# Fitting a nanobody to a Gigaspora lipid-recognition protein

A loop phenylalanine, with an arginine and a lysine close by, marks this site on the MD-2-related lipid-recognition domain-containing protein from Gigaspora. It offers a binder an oily aromatic ring right beside positive charge.

Target sequence: MNGNLILISIFLLLTRSFTVKANVGWSDCSFNAIDVPIMDATFFSPDPIGPAGTNLSVQVTQSLIKPTTRFTKLVIQFTSVKGTPIGHSRHPLVESIDKIDDTFLAVVPQFLPANYLIKVAVVEVGLGGYTWNCILFHRP

Starting nanobody: EVQLVESGGGLVQPGRSLTLSCAASGFTFPIELMGWYRQAPGKQRELVAAIDDRGPYYADSVKGRFTISRDNAKNSIYLQMNSLRPEDTALYYCAANDEWNNKAYWGQGTQVTVSS

Predicted complex (target, then binder):
């Protein structure tokens, strides 16, 4: 007898599904000729990040369009604003899954510039570093 | 300059063996993953075998017939191909992935032809 409440609940769930869930300051990973789908939900803590040598905790919830393989990884990079890698954490994923719902650690690197990027991506290394999904965080 | 140089391709009869070699040079970064891919005419390039710090990996179509190995001292990988079949006919590429820069490097390929 609560058809209107069910429809309102379904609508609220659908509108929430269209929202990228991430820390502020995110963008897609667009390059001149390459479009890569953005990540579904990516949150890191602490924000602002801690000192060099401390852990950054990155929570990822991601639906995948194909199963992971031995070569599928979750990558967390700290880069210059031009994309030059400064720090890098790579996490092999459990094989044959179609969803990521996990927390990953990255060590805050030494010598970050005043402005930098944090990249979180799902990559498949077997076909020339093919990127499945990617999000950038502009910091500060 | 980064280079991958393949060798060892050729024409062989079905049931025979070949060994492919790939020498990598000019890398100033660690190479975590190397592998062999192949492309037959009219087909997409496909992974054949790869090797990383967790050991070798093989496509289902070559398991039990092909063996990949790596010589870190020579920055080289090898593909031993036994019990060759006509469907193994392809251009075989060596590849190395630079995970630091999200970049792959490819050799020019070596042709393997299996026919009577």
């Amino acid at each position: 007898m609560n058809g209107n409440l069910i429809l309102i609940s379904i609508f609220l769930l659908l509108t929430r599904s269209f929202t990228v869930k991430a820390n502020v300051g995110w963008s897609d990973c667009s390059f001149n000729a390459i479009d890569v789908p953005i990540m579904d939900a990516t949150f890191f803590s602490p924000d602002p990040i801690g000192p060099a040598g401390t852990n950054l905790s990155v929570q990822v919830t991601q639906s995948l369009i194909k199963p992971t393989t031995r070569f599928t990884k979750l990558v967390i990079q700290f880069t210059s604003v031009k994309g030059t890698p400064i720090g890098h954490s790579r996490h092999p994923l459990v094989e044959s899954i179609d969803k990521i719902d996990d927390t990953f650690l990255a060590v805050v690197p030494q010598f970050l510039p005043a402005n930098y990027l944090i990249k979180v991506a799902v990559v498949e290394v077997g076909l020339g570093g093919y990127t499945w999904n990617c999000i950038l965080f502009h910091r500060p | 300059e980064v280079q991958l140089v393949e060798s060892g391709g050729g024409l062989v009869q079905p049931g025979r063996s070949l060994t492919l070699s790939c020498a990598a040079s000019g890398f100033t970064f660690p190479i975590e993953l190397m592998g062999w891919y192949r492309q037959a005419p009219g087909k997409q390039r496909e992974l054949v075998a790869a090797i990383d710090d967790r050991g070798p990996y093989y496509a289902d179509s070559v398991k039990g017939r092909f063996t990949i190995s790596r010589d870190n001292a020579k920055n080289s990988i090898y593909l031993q191909m036994n019990s060759l079949r006509p469907e193994d006919t392809a251009l075989y590429y060596c590849a190395a992935n630079d995970e630091w820069n999200n970049k792959a490097y490819w050799g020019q390929g070596t042709q393997v032809t299996v026919s009577s």

Every structure and effect on binding described here comes from computational prediction rather than measurement. Residues are numbered sequentially along each chain, not by an antibody scheme.

At the start, the binder's L33 in CDR1, L47 in the framework, and A50 and Y57 in CDR2 surround that phenylalanine, target F71. CDR2 also meets target R70, while CDR3 reaches from target V125 across to P85 and H88. Each candidate makes mutations in the parent sequence, meaning the best nanobody so far.

## 1. R54→W/E99→H

With R54→W in CDR2 and E99→H in CDR3, the candidate is less likely to bind, by the model. In the parent sequence, R54 lies against target R70 and P92 and hydrogen-bonds to the R70 backbone, despite the like charges. Binder E99 forms salt bridges with target K73 and R90, which a mostly neutral histidine would struggle to replace. The candidate cannot be placed reliably, and neither mutation can be blamed alone.

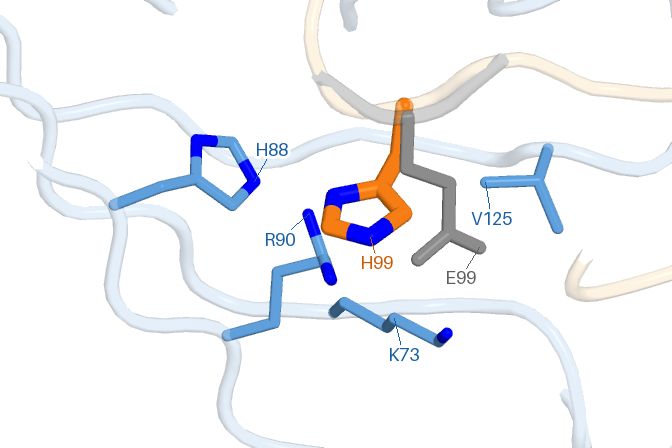
E99→H overlaid on the parent pose near target K73, H88, R90 and V125, with the old side chain gray, the new one orange and target residues blue. These views use one predicted model apiece and draw its polar contacts as dashes; the text counts only contacts that most of the models share.

## 2. N97→Q/N102→L

The CDR3 pair N97→Q/N102→L leaves the predicted chance of binding about the same. The longer Q97 still touches target V125, but its hydrogen bond moves from the backbone of V125 to that of G126. L102 reaches target V123, where the asparagine had no consistent partner. Salt bridges appear elsewhere while binder A50 loses touch with target F71, so gains and losses may cancel. Neither mutation is kept.

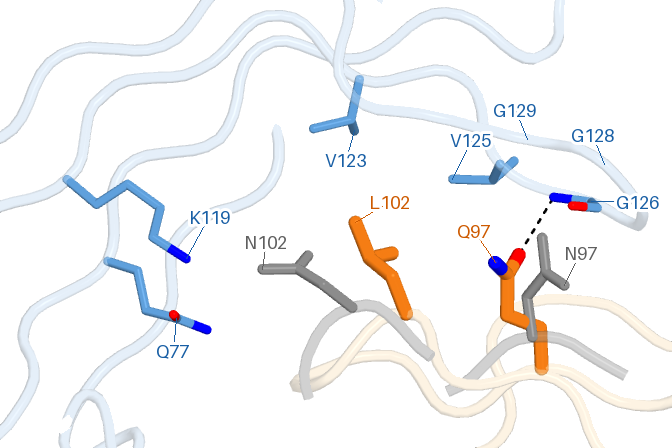
N97→Q/N102→L with target residues including V123, V125 and G126.

## 3. W100→S

By the model, W100→S in CDR3 makes binding far less likely. The tryptophan rests against target P85 and H88, and its backbone hydrogen-bonds to target Q77. Serine could in principle keep a backbone bond, but it cannot cover the surface that an indole ring does. No dependable complex emerges, which suggests that the ring anchors this loop.

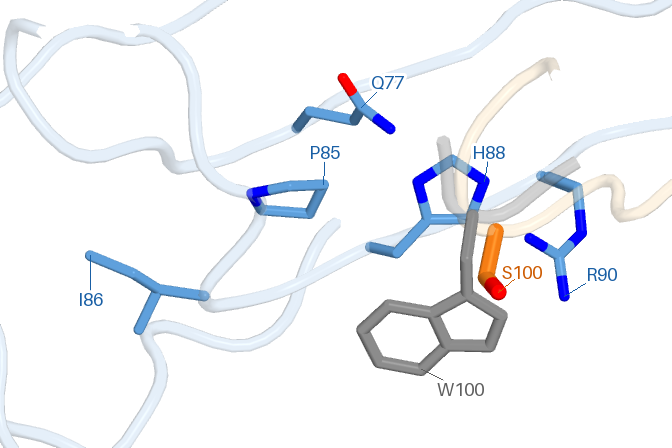
W100→S overlaid on the parent pose, with target Q77, P85, I86, H88 and R90.

## 4. P56→F

P56→F in CDR2 gives a nanobody that the model finds less likely to bind. P56 hydrogen-bonds to target R70 through its backbone. Proline restricts the shapes a backbone can take, so replacing it may loosen the turn that presents this bond. The new phenylalanine's position is too uncertain to check that idea.

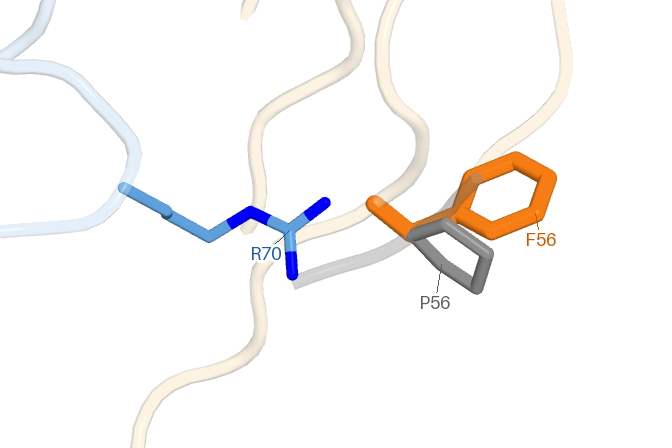
P56→F beside target R70.

## 5. Y57→E

Predicted binding becomes less likely with Y57→E in CDR2. The tyrosine lies against target R70 and F71. A glutamate near an arginine can look attractive, but it gives up a broad aromatic face and brings charge toward a nonpolar ring. The model settles on no clear arrangement, and lost packing is a plausible cause.

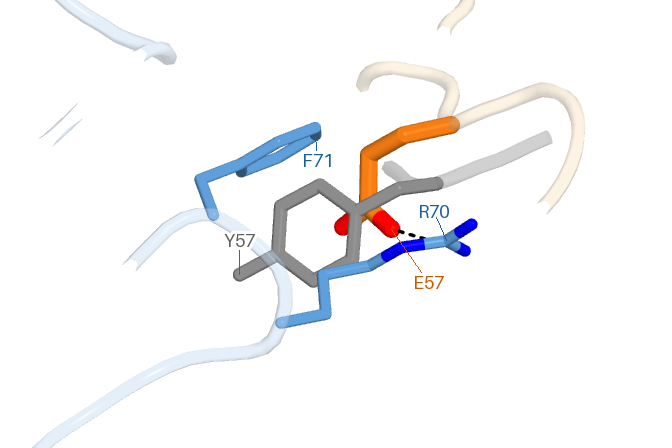
Y57→E beside target R70 and F71.

## 6. G55→L/Y57→F

The candidate carrying G55→L/Y57→F, both in CDR2, is far less likely to bind in the prediction. G55 normally makes a backbone hydrogen bond to target R70, and glycine permits bends that leucine resists. Phenylalanine at 57 retains the ring that meets target R70 and F71, dropping only the hydroxyl. Chemistry casts more suspicion on the leucine, but without a trustworthy structure or separate tests, either could be responsible.

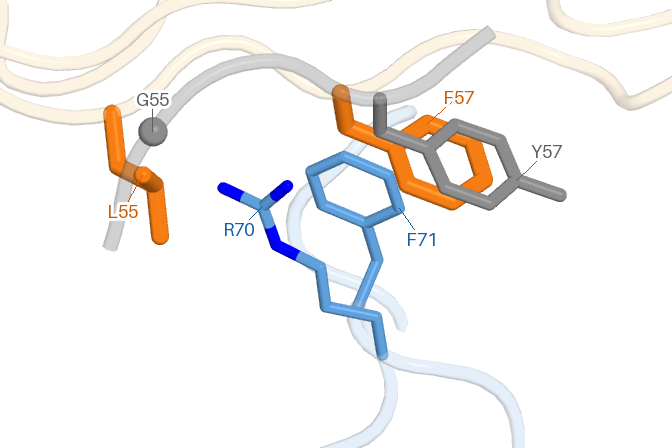
G55→L/Y57→F with target R70 and F71.

## 7. R54→Y/G55→D

Together, R54→Y and G55→D in CDR2 make the nanobody less likely to bind, according to the model. Both original residues hydrogen-bond with target R70. Removing a positive charge and adding a negative one should suit that arginine, yet no convincing placement results. As in candidate 6, losing the glycine may strain the turn, although the tyrosine's share is unknown.

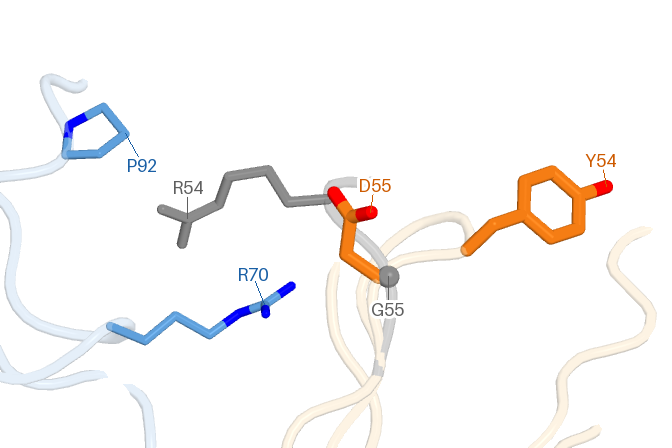
R54→Y/G55→D overlaid on the parent pose, near target R70 and P92.

## 8. L33→A

The model judges L33→A in CDR1 less likely to bind. Leucine spans target F71 and V125, joining the nonpolar surfaces of separate loops. Alanine's methyl group is probably too short to fill that space, though the prediction offers no firm geometry for the mutant.

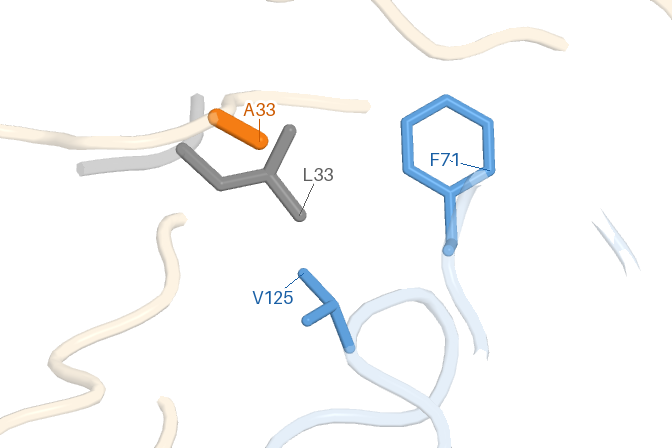
L33→A with target F71 and V125.

## 9. D52→S

After D52→S in CDR2, binding is predicted to be far less likely. The aspartate forms a salt bridge with target R70, whereas serine can offer a hydrogen bond but no charge. The complex becomes poorly defined, suggesting that this basic patch needs an acidic partner, perhaps especially with binder R54 nearby.

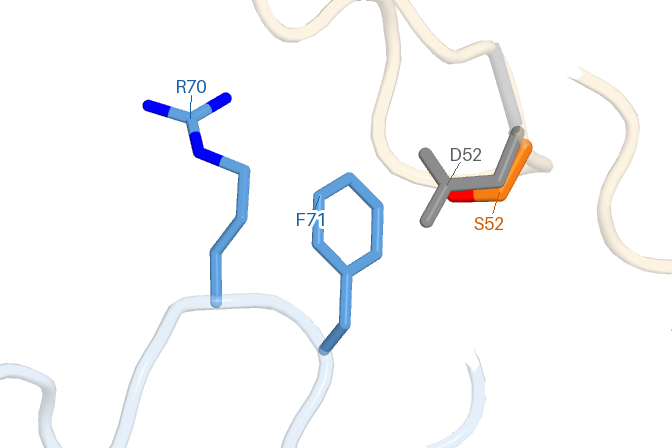
D52→S near target R70 and F71.

## 10. N97→S

N97→S in CDR3 is about as likely to bind as the parent sequence, by the model. Serine stays against target V125 but loses the hydrogen bond to its backbone, while binder W100 gains contact with target G87. Read alongside candidate 2, this suggests that the original bond is dispensable. The parent sequence stays as it is.

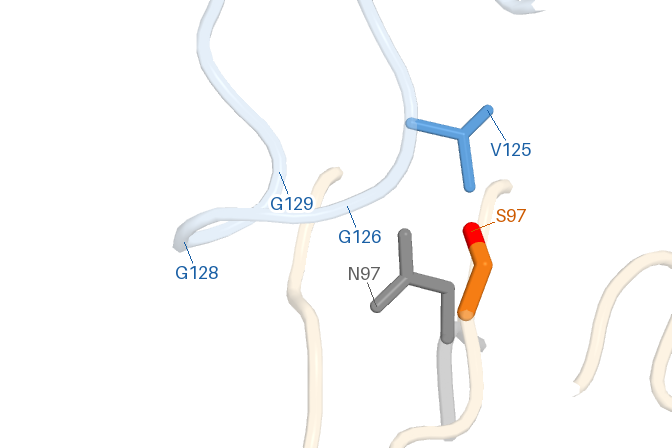
N97→S with target V125, G126, G128 and G129.

## 11. E32→Q/E99→Q

Combining E32→Q in CDR1 with E99→Q in CDR3 leaves the modelled nanobody far less likely to bind. E32 only grazes target R90, while E99 pairs with the charges of target K73 and R90. Glutamine preserves size but removes charge, so neutralizing both positions may leave too little attraction to this patch. The candidate has no reliable placement, and the two effects cannot be separated.

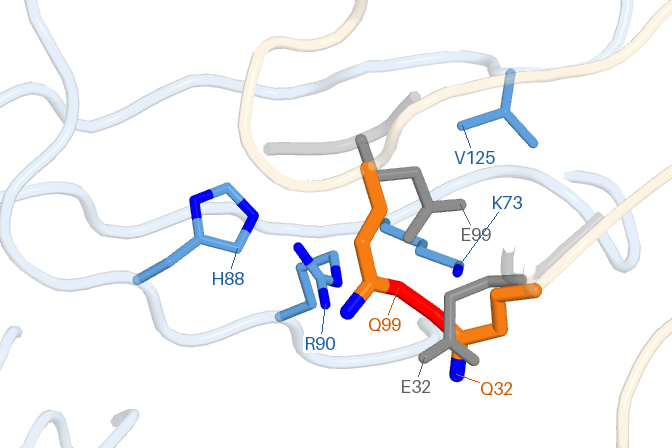
E32→Q/E99→Q overlaid on the parent pose, with target K73, H88, R90 and V125.

## 12. R54→W/Y57→L

The CDR2 combination R54→W/Y57→L comes out of the model less likely to bind. It replaces the arginine beside target R70 and P92 and the tyrosine against target R70 and F71. Leucine is hydrophobic but lacks a flat face, so the result fits a preference for a ring at 57. That reading is tentative, since position 54 changes too and the new contacts are unresolved.

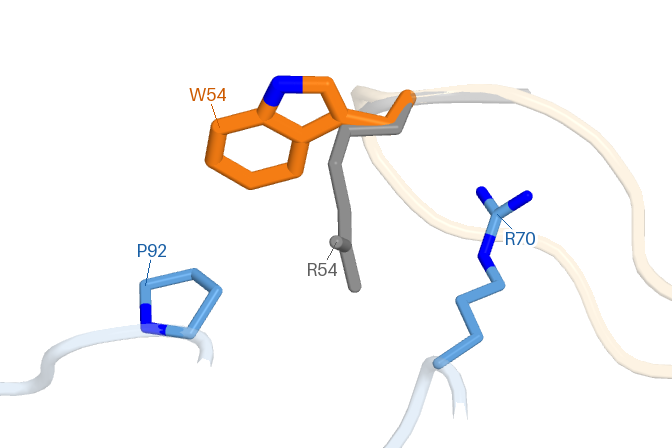
R54→W overlaid on the parent pose, beside target R70 and P92.

## 13. Y57→R

With Y57→R alone, the model rates binding far less likely and finds no clear docking arrangement. The CDR2 ring against target R70 and F71 gives way to a flexible, positive side chain. Lost packing plus repulsion from R70 could explain why arginine fares worse here than glutamate does.

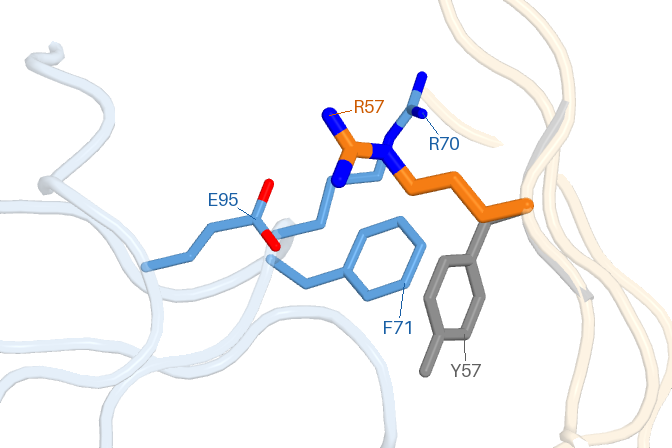
Y57→R overlaid on the parent pose, with target R70, F71 and E95.

## 14. D52→Y/R54→W

A nanobody with D52→Y/R54→W is far less likely to bind, by the model. It gives up the D52 salt bridge to target R70 and puts bulky rings close together in CDR2. Where they would sit is uncertain. Crowding may contribute, but candidate 9 shows that replacing the aspartate alone can produce a large drop.

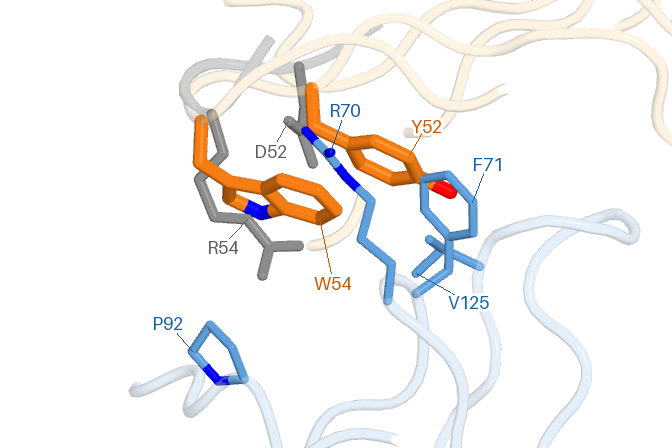
D52→Y/R54→W overlaid on the parent pose, with target R70, F71, P92 and V125.

## 15. R54→W/E99→S

With R54→W in CDR2 and E99→S in CDR3, the candidate is more likely to bind, by the model. Position 54 no longer holds a positive charge beside target R70, and its new ring lies against target K73, R90 and P92. S99 gives up the glutamate's salt bridges and hydrogen-bonds to target H88.

An indole suits the long, positively tipped side chains of lysine and arginine, and here it takes over partners that E99 held. Candidate 1 differs only in having histidine at 99, so the choice there matters: a small serine may leave room for the tryptophan. Both mutations enter the parent sequence.

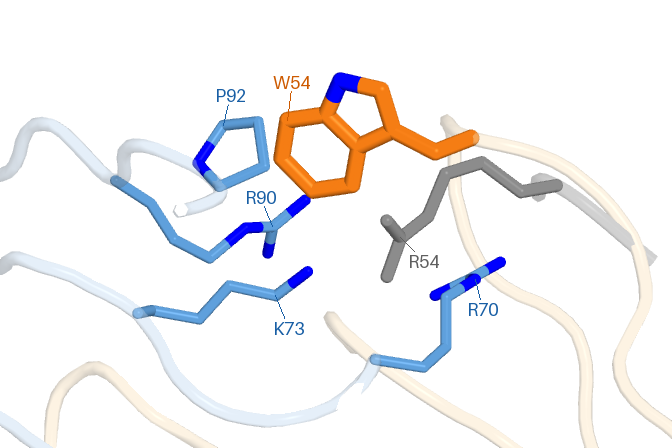
R54→W with target R70, K73, R90 and P92.

## 16. N97→T

The model finds binding more likely with N97→T in CDR3. Both residues touch target V125, so the direct contact does not explain the gain. Nearby, binder W100 adds packing against target Q77 and T79, and binder N102 shifts its hydrogen bond from the backbone of target G129 to that of E124. Branched threonine may seat the loop differently, though glutamine and serine were tested in another parent sequence and are not strictly comparable. T97 is carried forward.

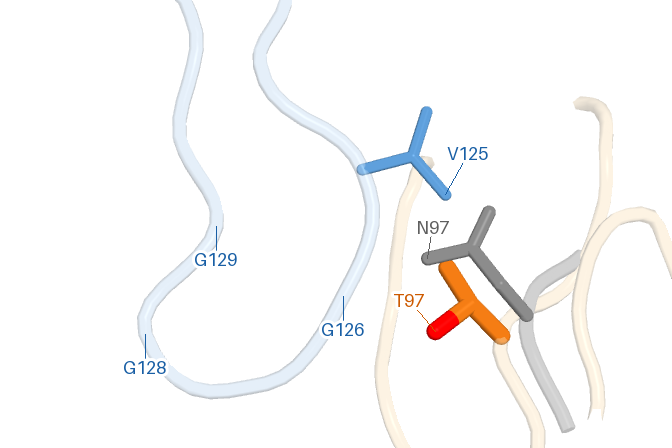
N97→T with target V125, G126, G128 and G129.

## 17. F29→Y/D98→E

Pairing F29→Y in CDR1 with D98→E in CDR3 makes predicted binding more likely. Tyrosine rests against target P85 just as phenylalanine does, and neither acid at 98 has a lasting target contact. Binder N102 moves its packing from target V125 to V123. These small differences do not reveal the cause or which mutation matters. Both are kept.

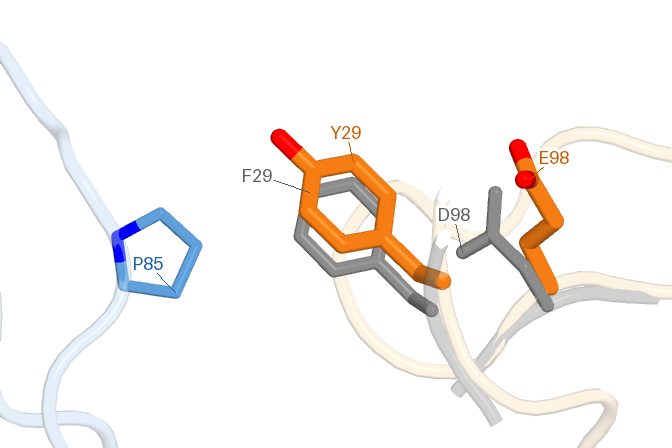
F29→Y/D98→E with target P85.

## The resulting design and what the target favors

Candidate 17 is the best overall, carrying F29→Y/R54→W/N97→T/D98→E/E99→S. By the model, it is far more likely to bind than the starting nanobody, and its interface is predicted with confidence.

Final nanobody: EVQLVESGGGLVQPGRSLTLSCAASGFTYPIELMGWYRQAPGKQRELVAAIDDWGPYYADSVKGRFTISRDNAKNSIYLQMNSLRPEDTALYYCAATESWNNKAYWGQGTQVTVSS

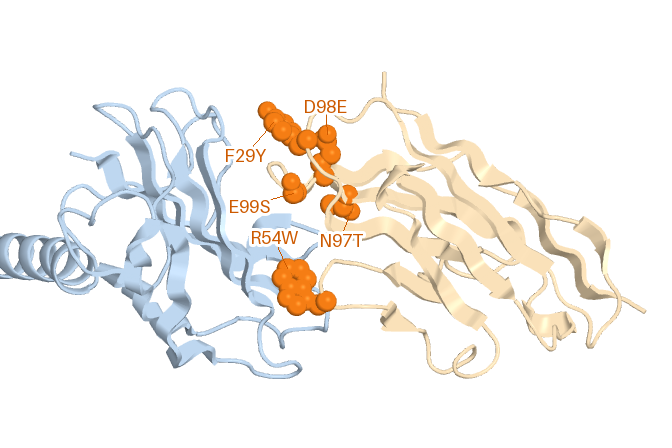
The whole final complex, with the target pale blue, the binder pale orange and side chains that differ from the start as orange spheres.

The predictions favor a nonpolar cradle for target F71, built from binder L33, L47, A50 and Y57. Keep a full-sized hydrophobic side chain at 33 and the tyrosine at 57, where either charge is unfavorable. Next door, target R70 is best served by an acid at binder position 52 and an intact G55–P56 turn, although the glycine is only tested alongside other mutations.

Around target K73 and R90, the favored arrangement combines tryptophan at binder position 54 with a small polar serine at 99, while binder E32, D52 and D53 supply salt bridges. Treat W54 and S99 as a pair, and avoid histidine at 99 alongside W54, or glutamine at both 32 and 99.

In CDR3, the predictions favor the large ring of W100 against target Q77 and the P85–H88 stretch, with threonine at 97 against target V125. Binder Y29 and E98 are supported only jointly. Above all, avoid shrinking binder W100 to serine, removing the acid at 52, or placing arginine at 57.